# Designing a minibinder for a Phytohabitans OmpR/PhoB-type domain

The target is an OmpR/PhoB-type domain-containing protein from Phytohabitans, possibly represented here by just one domain.

Target sequence: MLRWLDREVELTRLEHDFLHRLLDAPGQVLTYERLHLEVWGNQHLGRGSDIHSVVRRVRRKLAEVQAAATIHAVRGVGFRLTAA

The site is largely nonpolar. It spans the target's N-terminal strand and loop (Leu2 to Asp6), a helix face (His16, Leu19, His20, Leu23, Asp24), and nearby residues including Pro26, Leu62, Ala68 and Leu81.

Starting binder, 72 residues: SEEEYYERILEEILEEELEDEDDKRFFMSLFEAFMQRAREKGMSRAEAMREFIDIYRENGAFYALKMLLFGL

Predicted complex (target, then binder):
């Protein structure tokens, strides 16, 4: 469950783990390789579970609850959490 | 009062420590969400402000964000 003020939205396990990893590394760009290792366990989890699909859904869910943060793509490198 | 003491510290952070307007807006968003959560828990305003300042000073803004997003 992701919550901000009076709004909430459900996260899948993968979405939760992804967002947690970004939050535990504040200000850091987590590389594609590191995210695949630490969140995906170097496994391909099927349709809709690739990193870009997960990022898109988490970004949408953060916006849906109007959280004060979003996910910034660092082109060619990876992702980091930023203030919205 | 104790409340006025913590309000002054919050003002100092906003006015003297944070320079970027985006950072100030982020800080205020975190503070407002934290205070709403604290009222739901029955905390006094002074107690809530003290705890927010402690969390922010010791852990930073993104830790406060994590607590707020996941109900910690």
């Amino acid at each position: 469950m992701l919550r901000w003020l009076d709004r909430e939205v459900e996260l899948t396990r993968l979405e939760h783990d992804f967002l947690h990893r970004l939050l535990d590394a504040p200000g850091q760009v987590l590389t594609y390789e590191r995210l695949h290792l630490e969140v995906w366990g170097n496994q391909h989890l099927g349709r809709g579970s690739d990193i870009h699909s997960v990022v898109r859904r988490v970004r949408r869910k953060l916006a849906e609850v109007q959280a004060a943060a979003t996910i910034h793509a660092v082109r060619g490198v990876g992702f980091r959490l930023t203030a919205a | 009062s104790e409340e006025e003491y913590y309000e002054r510290i919050l003002e100092e952070i906003l006015e003297e420590e944070l320079e970027d307007e985006d950072d100030k807006r982020f800080f205020m968003s975190l503070f407002e969400a934290f205070m709403q959560r604290a009222r739901e828990k029955g905390m006094s305003r002074a107690e809530a402000m003290r705890e927010f300042i402690d969390i922010y000073r010791e852990n930073g803004a993104f830790y406060a964000l994590k607590m707020l997003l996941f109900g910690l």

The binder meets this site with helices 2 and 4. Each candidate is made from the template, meaning the best design so far. All structures and binding outcomes are computational estimates, and none has been measured.

## 1. Candidate E40F, F70M

E40F with F70M is a predicted impairment to binding. Binder Glu40 forms a salt bridge with target Arg3, whereas phenylalanine finds no stable partner. Binder Met70 keeps target His16, Leu19 and Leu23 but loses Leu2, Leu11 and His20. Either loss could matter, and the template stays.

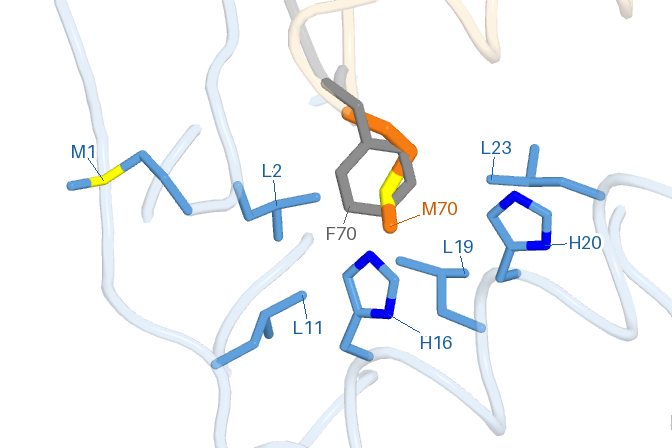
F70M near target His16, Leu19 and Leu23, with the old side chain gray, the new one orange and target residues blue. Dashes in these pictures mark polar contacts in a single prediction; the description keeps to bonds found in a majority of the models.

## 2. Candidate R37Q, L69I

With R37Q and L69I, the binder is modelled as looser than the template. Binder Gln37 removes a positive charge beside target Arg3. Binder Ile69 keeps the backbone hydrogen bond to that arginine but trades target Leu62 for Leu23. Elsewhere, contacts with target Leu5 grow, while binder Leu30 leaves target Trp4. Neither mutation is kept.

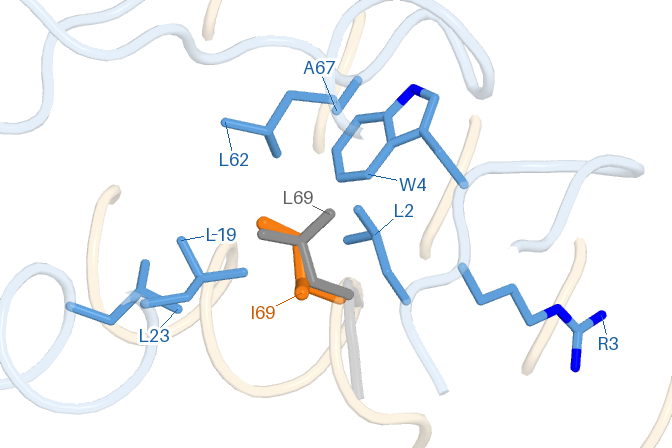
L69I among target Leu2, Trp4, Leu23 and Leu62.

## 3. Candidate S29Y, E40W

Once S29Y and E40W are made, the predicted interaction is undermined. Binder Tyr29 rests on target Ala68, which serine only grazes. Binder Trp40 lies against target Leu5 and Asp6, but the Arg3 salt bridge disappears, as does binder Gln36's hydrogen bond to target Asp6. The added bulk may fit poorly, and both mutations are dropped.

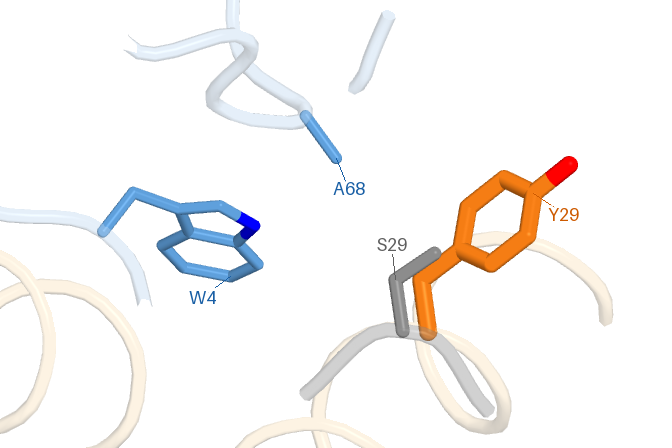
S29Y beside target Trp4 and Ala68.

## 4. Candidate R37Y, F70V

Applied to this binder, R37Y and F70V are predicted to be detrimental to binding. Binder Tyr37 makes no lasting contact, and Val70 reaches only target His20 and Leu23. Valine is plausibly too short to cover the patch beneath the phenylalanine ring, though its effect is not isolated. The template is unchanged.

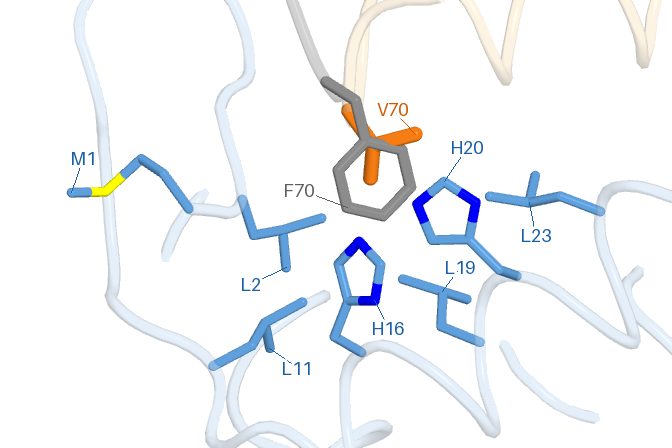
F70V facing target His16, His20 and Leu23.

## 5. Candidate F70Y

F70Y alone is computed to be a probable impairment. Binder Tyr70 retains only target His16 and Leu23, and binder Leu30 loses target Trp4. Tyrosine adds just a hydroxyl, which suggests that this partly greasy patch poorly accommodates a polar ring tip. Phenylalanine stays.

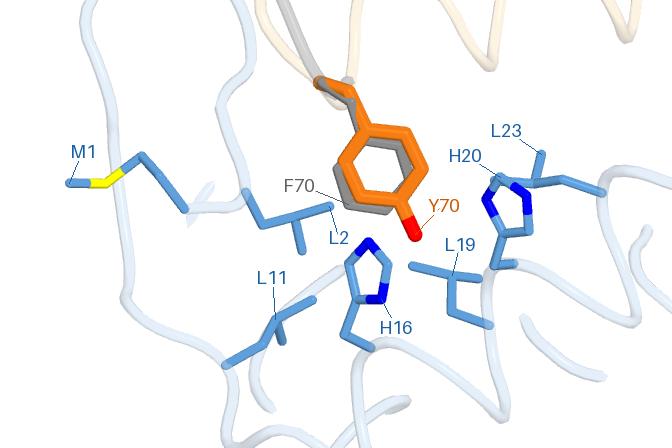
F70Y amid target Leu11, His16, Leu19 and Leu23.

## 6. Candidate F26L, L30W

F26L with L30W gives a binder expected to be far looser than the template. In the template, binder Phe26 covers target Ala68 and Ala83, and binder Leu30 meets target Trp4. The candidate cannot be placed reliably on the target, so no new contacts explain the drop. It is discarded.

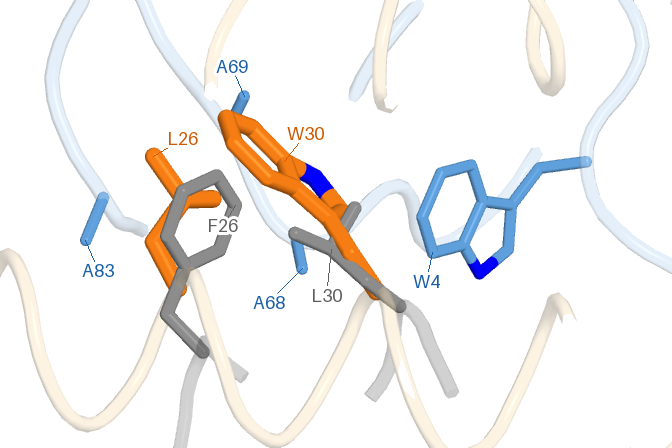
F26L and L30W near target Trp4, Ala68 and Ala83.

## 7. Candidate L65M, L69Q

Once L65M and L69Q are made, the modelled interaction is severely undermined. Binder Leu65 normally touches target Trp4, Leu23 and Ala69, while binder Leu69 touches target Leu2, Trp4 and Leu62. No dependable binding arrangement emerges. Burying a polar amide here could be costly, but methionine may contribute too. Both leucines stay.

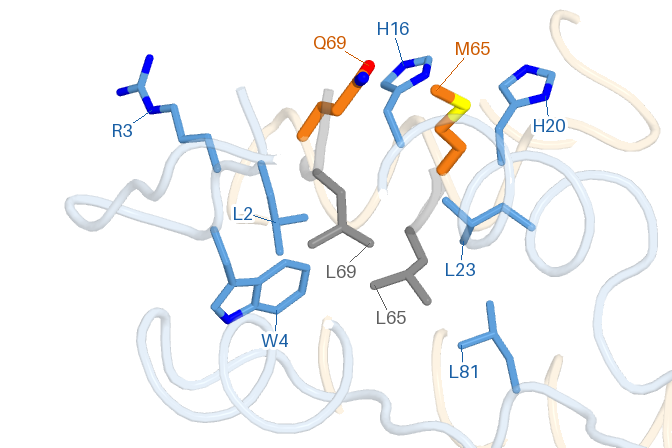
L69Q and L65M near target Leu2, Trp4 and Leu23.

## 8. Candidate F62M, F70L

Applied together, F62M and F70L are predicted to be neutral for binding. Binder Met62 keeps target Pro26 but loses Leu81 and Thr82. Binder Leu70 holds target His16, His20 and Leu23, and binder Leu69 gains target Leu23. These fairly large, nonpolar replacements apparently suffice as a pair, but the template is retained.

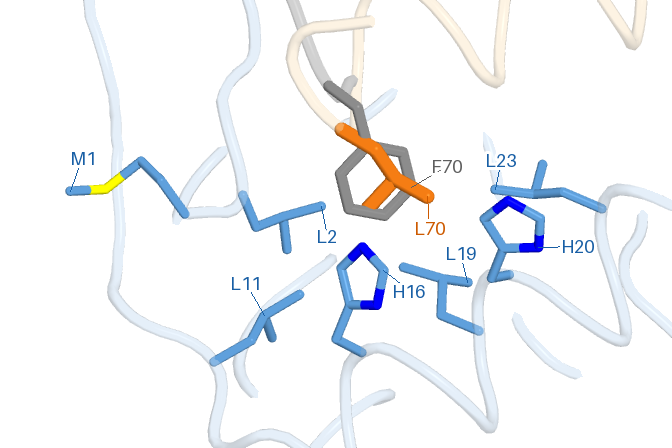
F70L against target His16, His20 and Leu23.

## 9. Candidate M49L, L68I

M49L with L68I is a predicted improvement. Binder position 49, in helix 3, has no persistent target contact before or after. Binder Ile68 meets target Trp4 as leucine does, and binder Leu69 loses target Leu62. The contacts do not explain the gain, though better packing within the binder is possible. Both mutations enter the template.

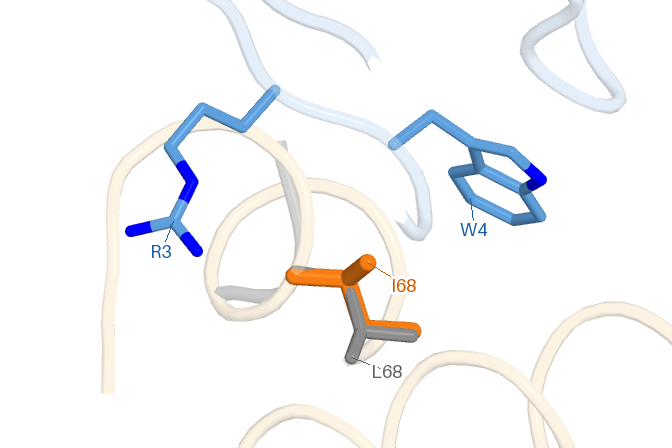
L68I beside target Arg3 and Trp4.

## 10. Candidate Q36L, F62L

With Q36L and F62L, binding is computed to be far looser than the template's. Binder Leu36 still touches target Leu5 but cannot make glutamine's hydrogen bonds to the Leu5 backbone and Asp6. Binder Leu62 keeps target Pro26 while losing Leu81 and Thr82. Two regions lose contacts at once, so their shares are unknown. Neither mutation is adopted.

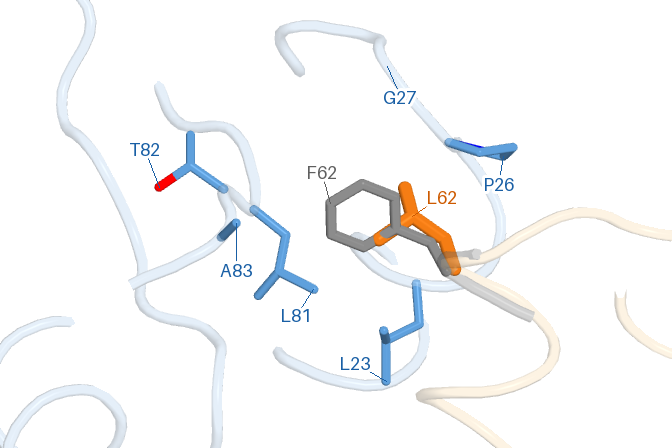
F62L near target Pro26, Leu81 and Thr82.

## 11. Candidate R37Q

Once R37Q is made alone, the predicted interaction is strengthened. Binder Gln37 still lies against target Arg3, and removing the like charge probably relieves repulsion. Binder Leu69 regains target Leu62, while binder Phe70 lets go of target Leu2 and Leu11. R37Q joins the template. This points to L69I as the liability in candidate 2, although the templates differ.

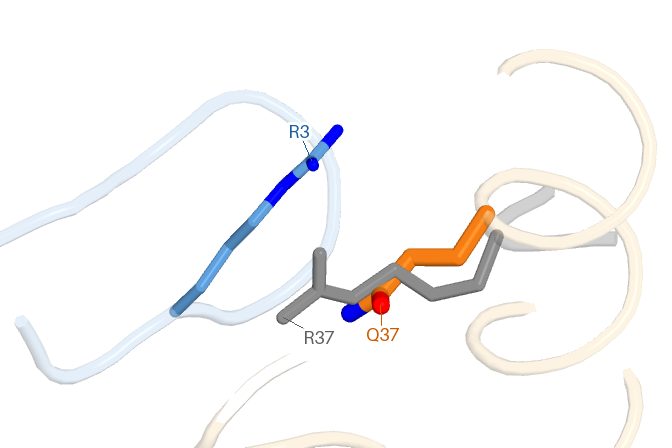
R37Q next to target Arg3.

## 12. Candidate F26V, L30A

Applied to this template, F26V and L30A are predicted to be highly detrimental. Both shrink the binder side chains covering target Ala68, Ala83 and Trp4, and the resulting complex is too uncertain to interpret. Together with candidate 6, this suggests that the pair needs closely matched shapes. The template stands.

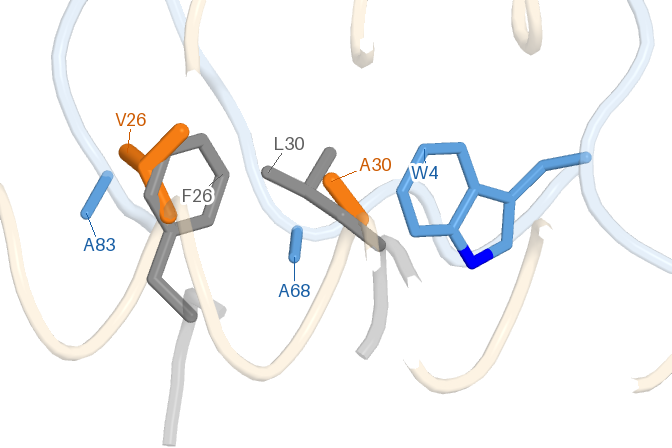
F26V and L30A by target Trp4, Ala68 and Ala83.

## 13. Candidate L69A

L69A is modelled as a probable impairment. The binder's alanine preserves the backbone hydrogen bond to target Arg3 but gives up packing with target Leu2, Trp4, Leu23 and Leu62. The side chain therefore seems to supply a grip that the backbone bond cannot replace. Leucine is retained.

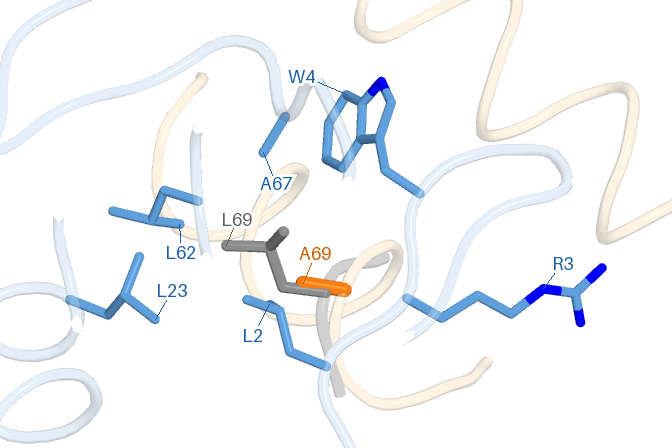
L69A among target Leu2, Arg3, Trp4 and Leu62.

## 14. Candidate I68A

I68A is expected to leave the binder far looser than the template. The new alanine still touches target Trp4, but binder Leu30 loses that ring and binder Leu69 loses target Leu62. Binder Phe70 gains target Met1, Leu2 and Leu11 without compensating. Isoleucine's bulk may brace the surrounding interface, and it stays.

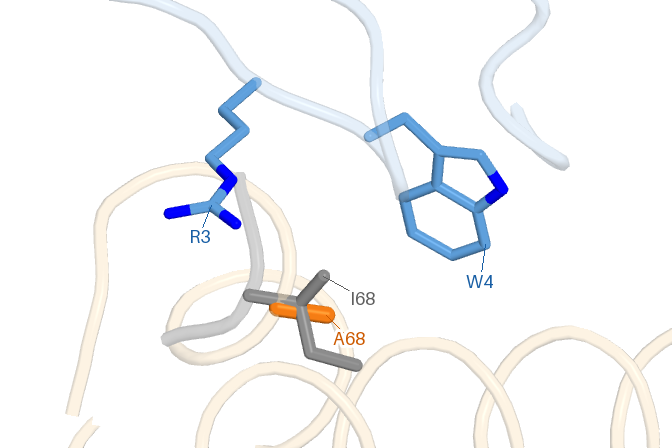
I68A beside target Arg3 and Trp4.

## 15. Candidate A33Q, L65V

Once A33Q and L65V are made, the computed interaction is greatly weakened, and the binder's placement becomes uncertain. In the template, binder Ala33 sits against target Trp4 and Leu5, where glutamine may be crowded. Valine at binder position 65 may instead fall short of target Trp4, Leu23 and Ala69. Both are dropped.

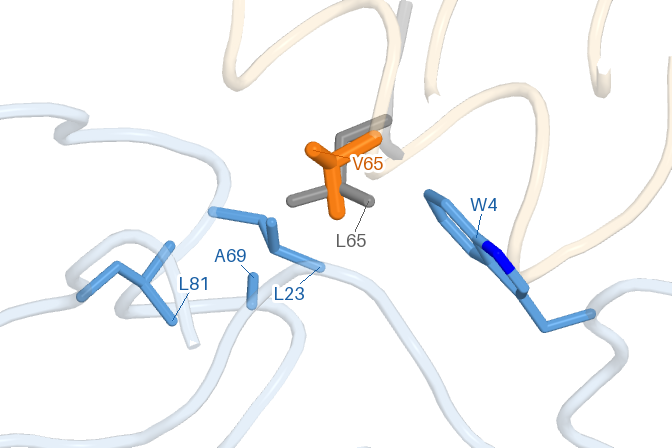
L65V near target Trp4, Leu23 and Ala69.

## 16. Candidate S29A, Q36Y

Applied together, S29A and Q36Y are predicted to be strongly beneficial for binding. Binder Ala29, like serine, only brushes target Trp4 and Ala68. Binder Tyr36 lies across target Leu5 and Asp6 without glutamine's hydrogen bonds. Binder Gln37 now bonds to the target's Leu5 backbone, while binder Glu40 loses its salt bridge. The broad ring and relocated hydrogen bond may help, as may alanine's preference for helices, but the effects are not separated. Both mutations are kept.

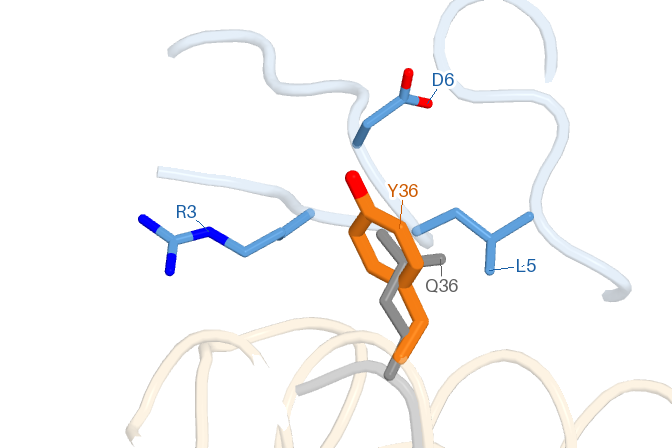
Q36Y alongside target Arg3, Leu5 and Asp6.

## The resulting design

Candidate 16 is the best overall. It carries S29A, Q36Y, R37Q, M49L and L68I, and is predicted to bind far better than the starting design.

Final sequence: SEEEYYERILEEILEEELEDEDDKRFFMALFEAFMYQAREKGMSRAEALREFIDIYRENGAFYALKMILFGL

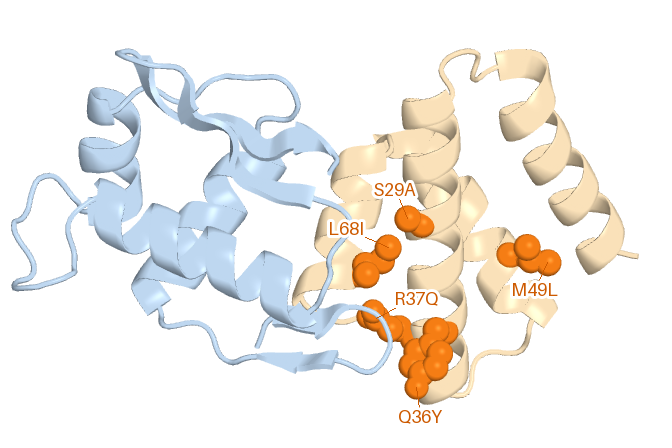
The whole final complex, with the target pale blue, the binder pale orange and side chains that differ from the start as orange spheres.

## What this target wants

The predictions favor nonpolar packing around target Trp4, supplied by binder Leu30, Ala33, Leu65 and Ile68. Binder Leu69 adds packing with target Leu2 and Leu62 and a backbone bond to Arg3. Phenylalanines at binder positions 26, 62 and 70 cover the flanking patches, although Met62 with Leu70 is tolerated. Near target Arg3 to Asp6, the favored binder has neutral Gln37 and aromatic Tyr36, the latter tested only alongside Ala29.

The predictions disfavor arginine at binder position 37, alanine at 68 or 69, and tyrosine at 70. The paired replacements tried at binder positions 26/30, 65/69, 33/65 and 36/62 are also best avoided, though none can be blamed on a single residue.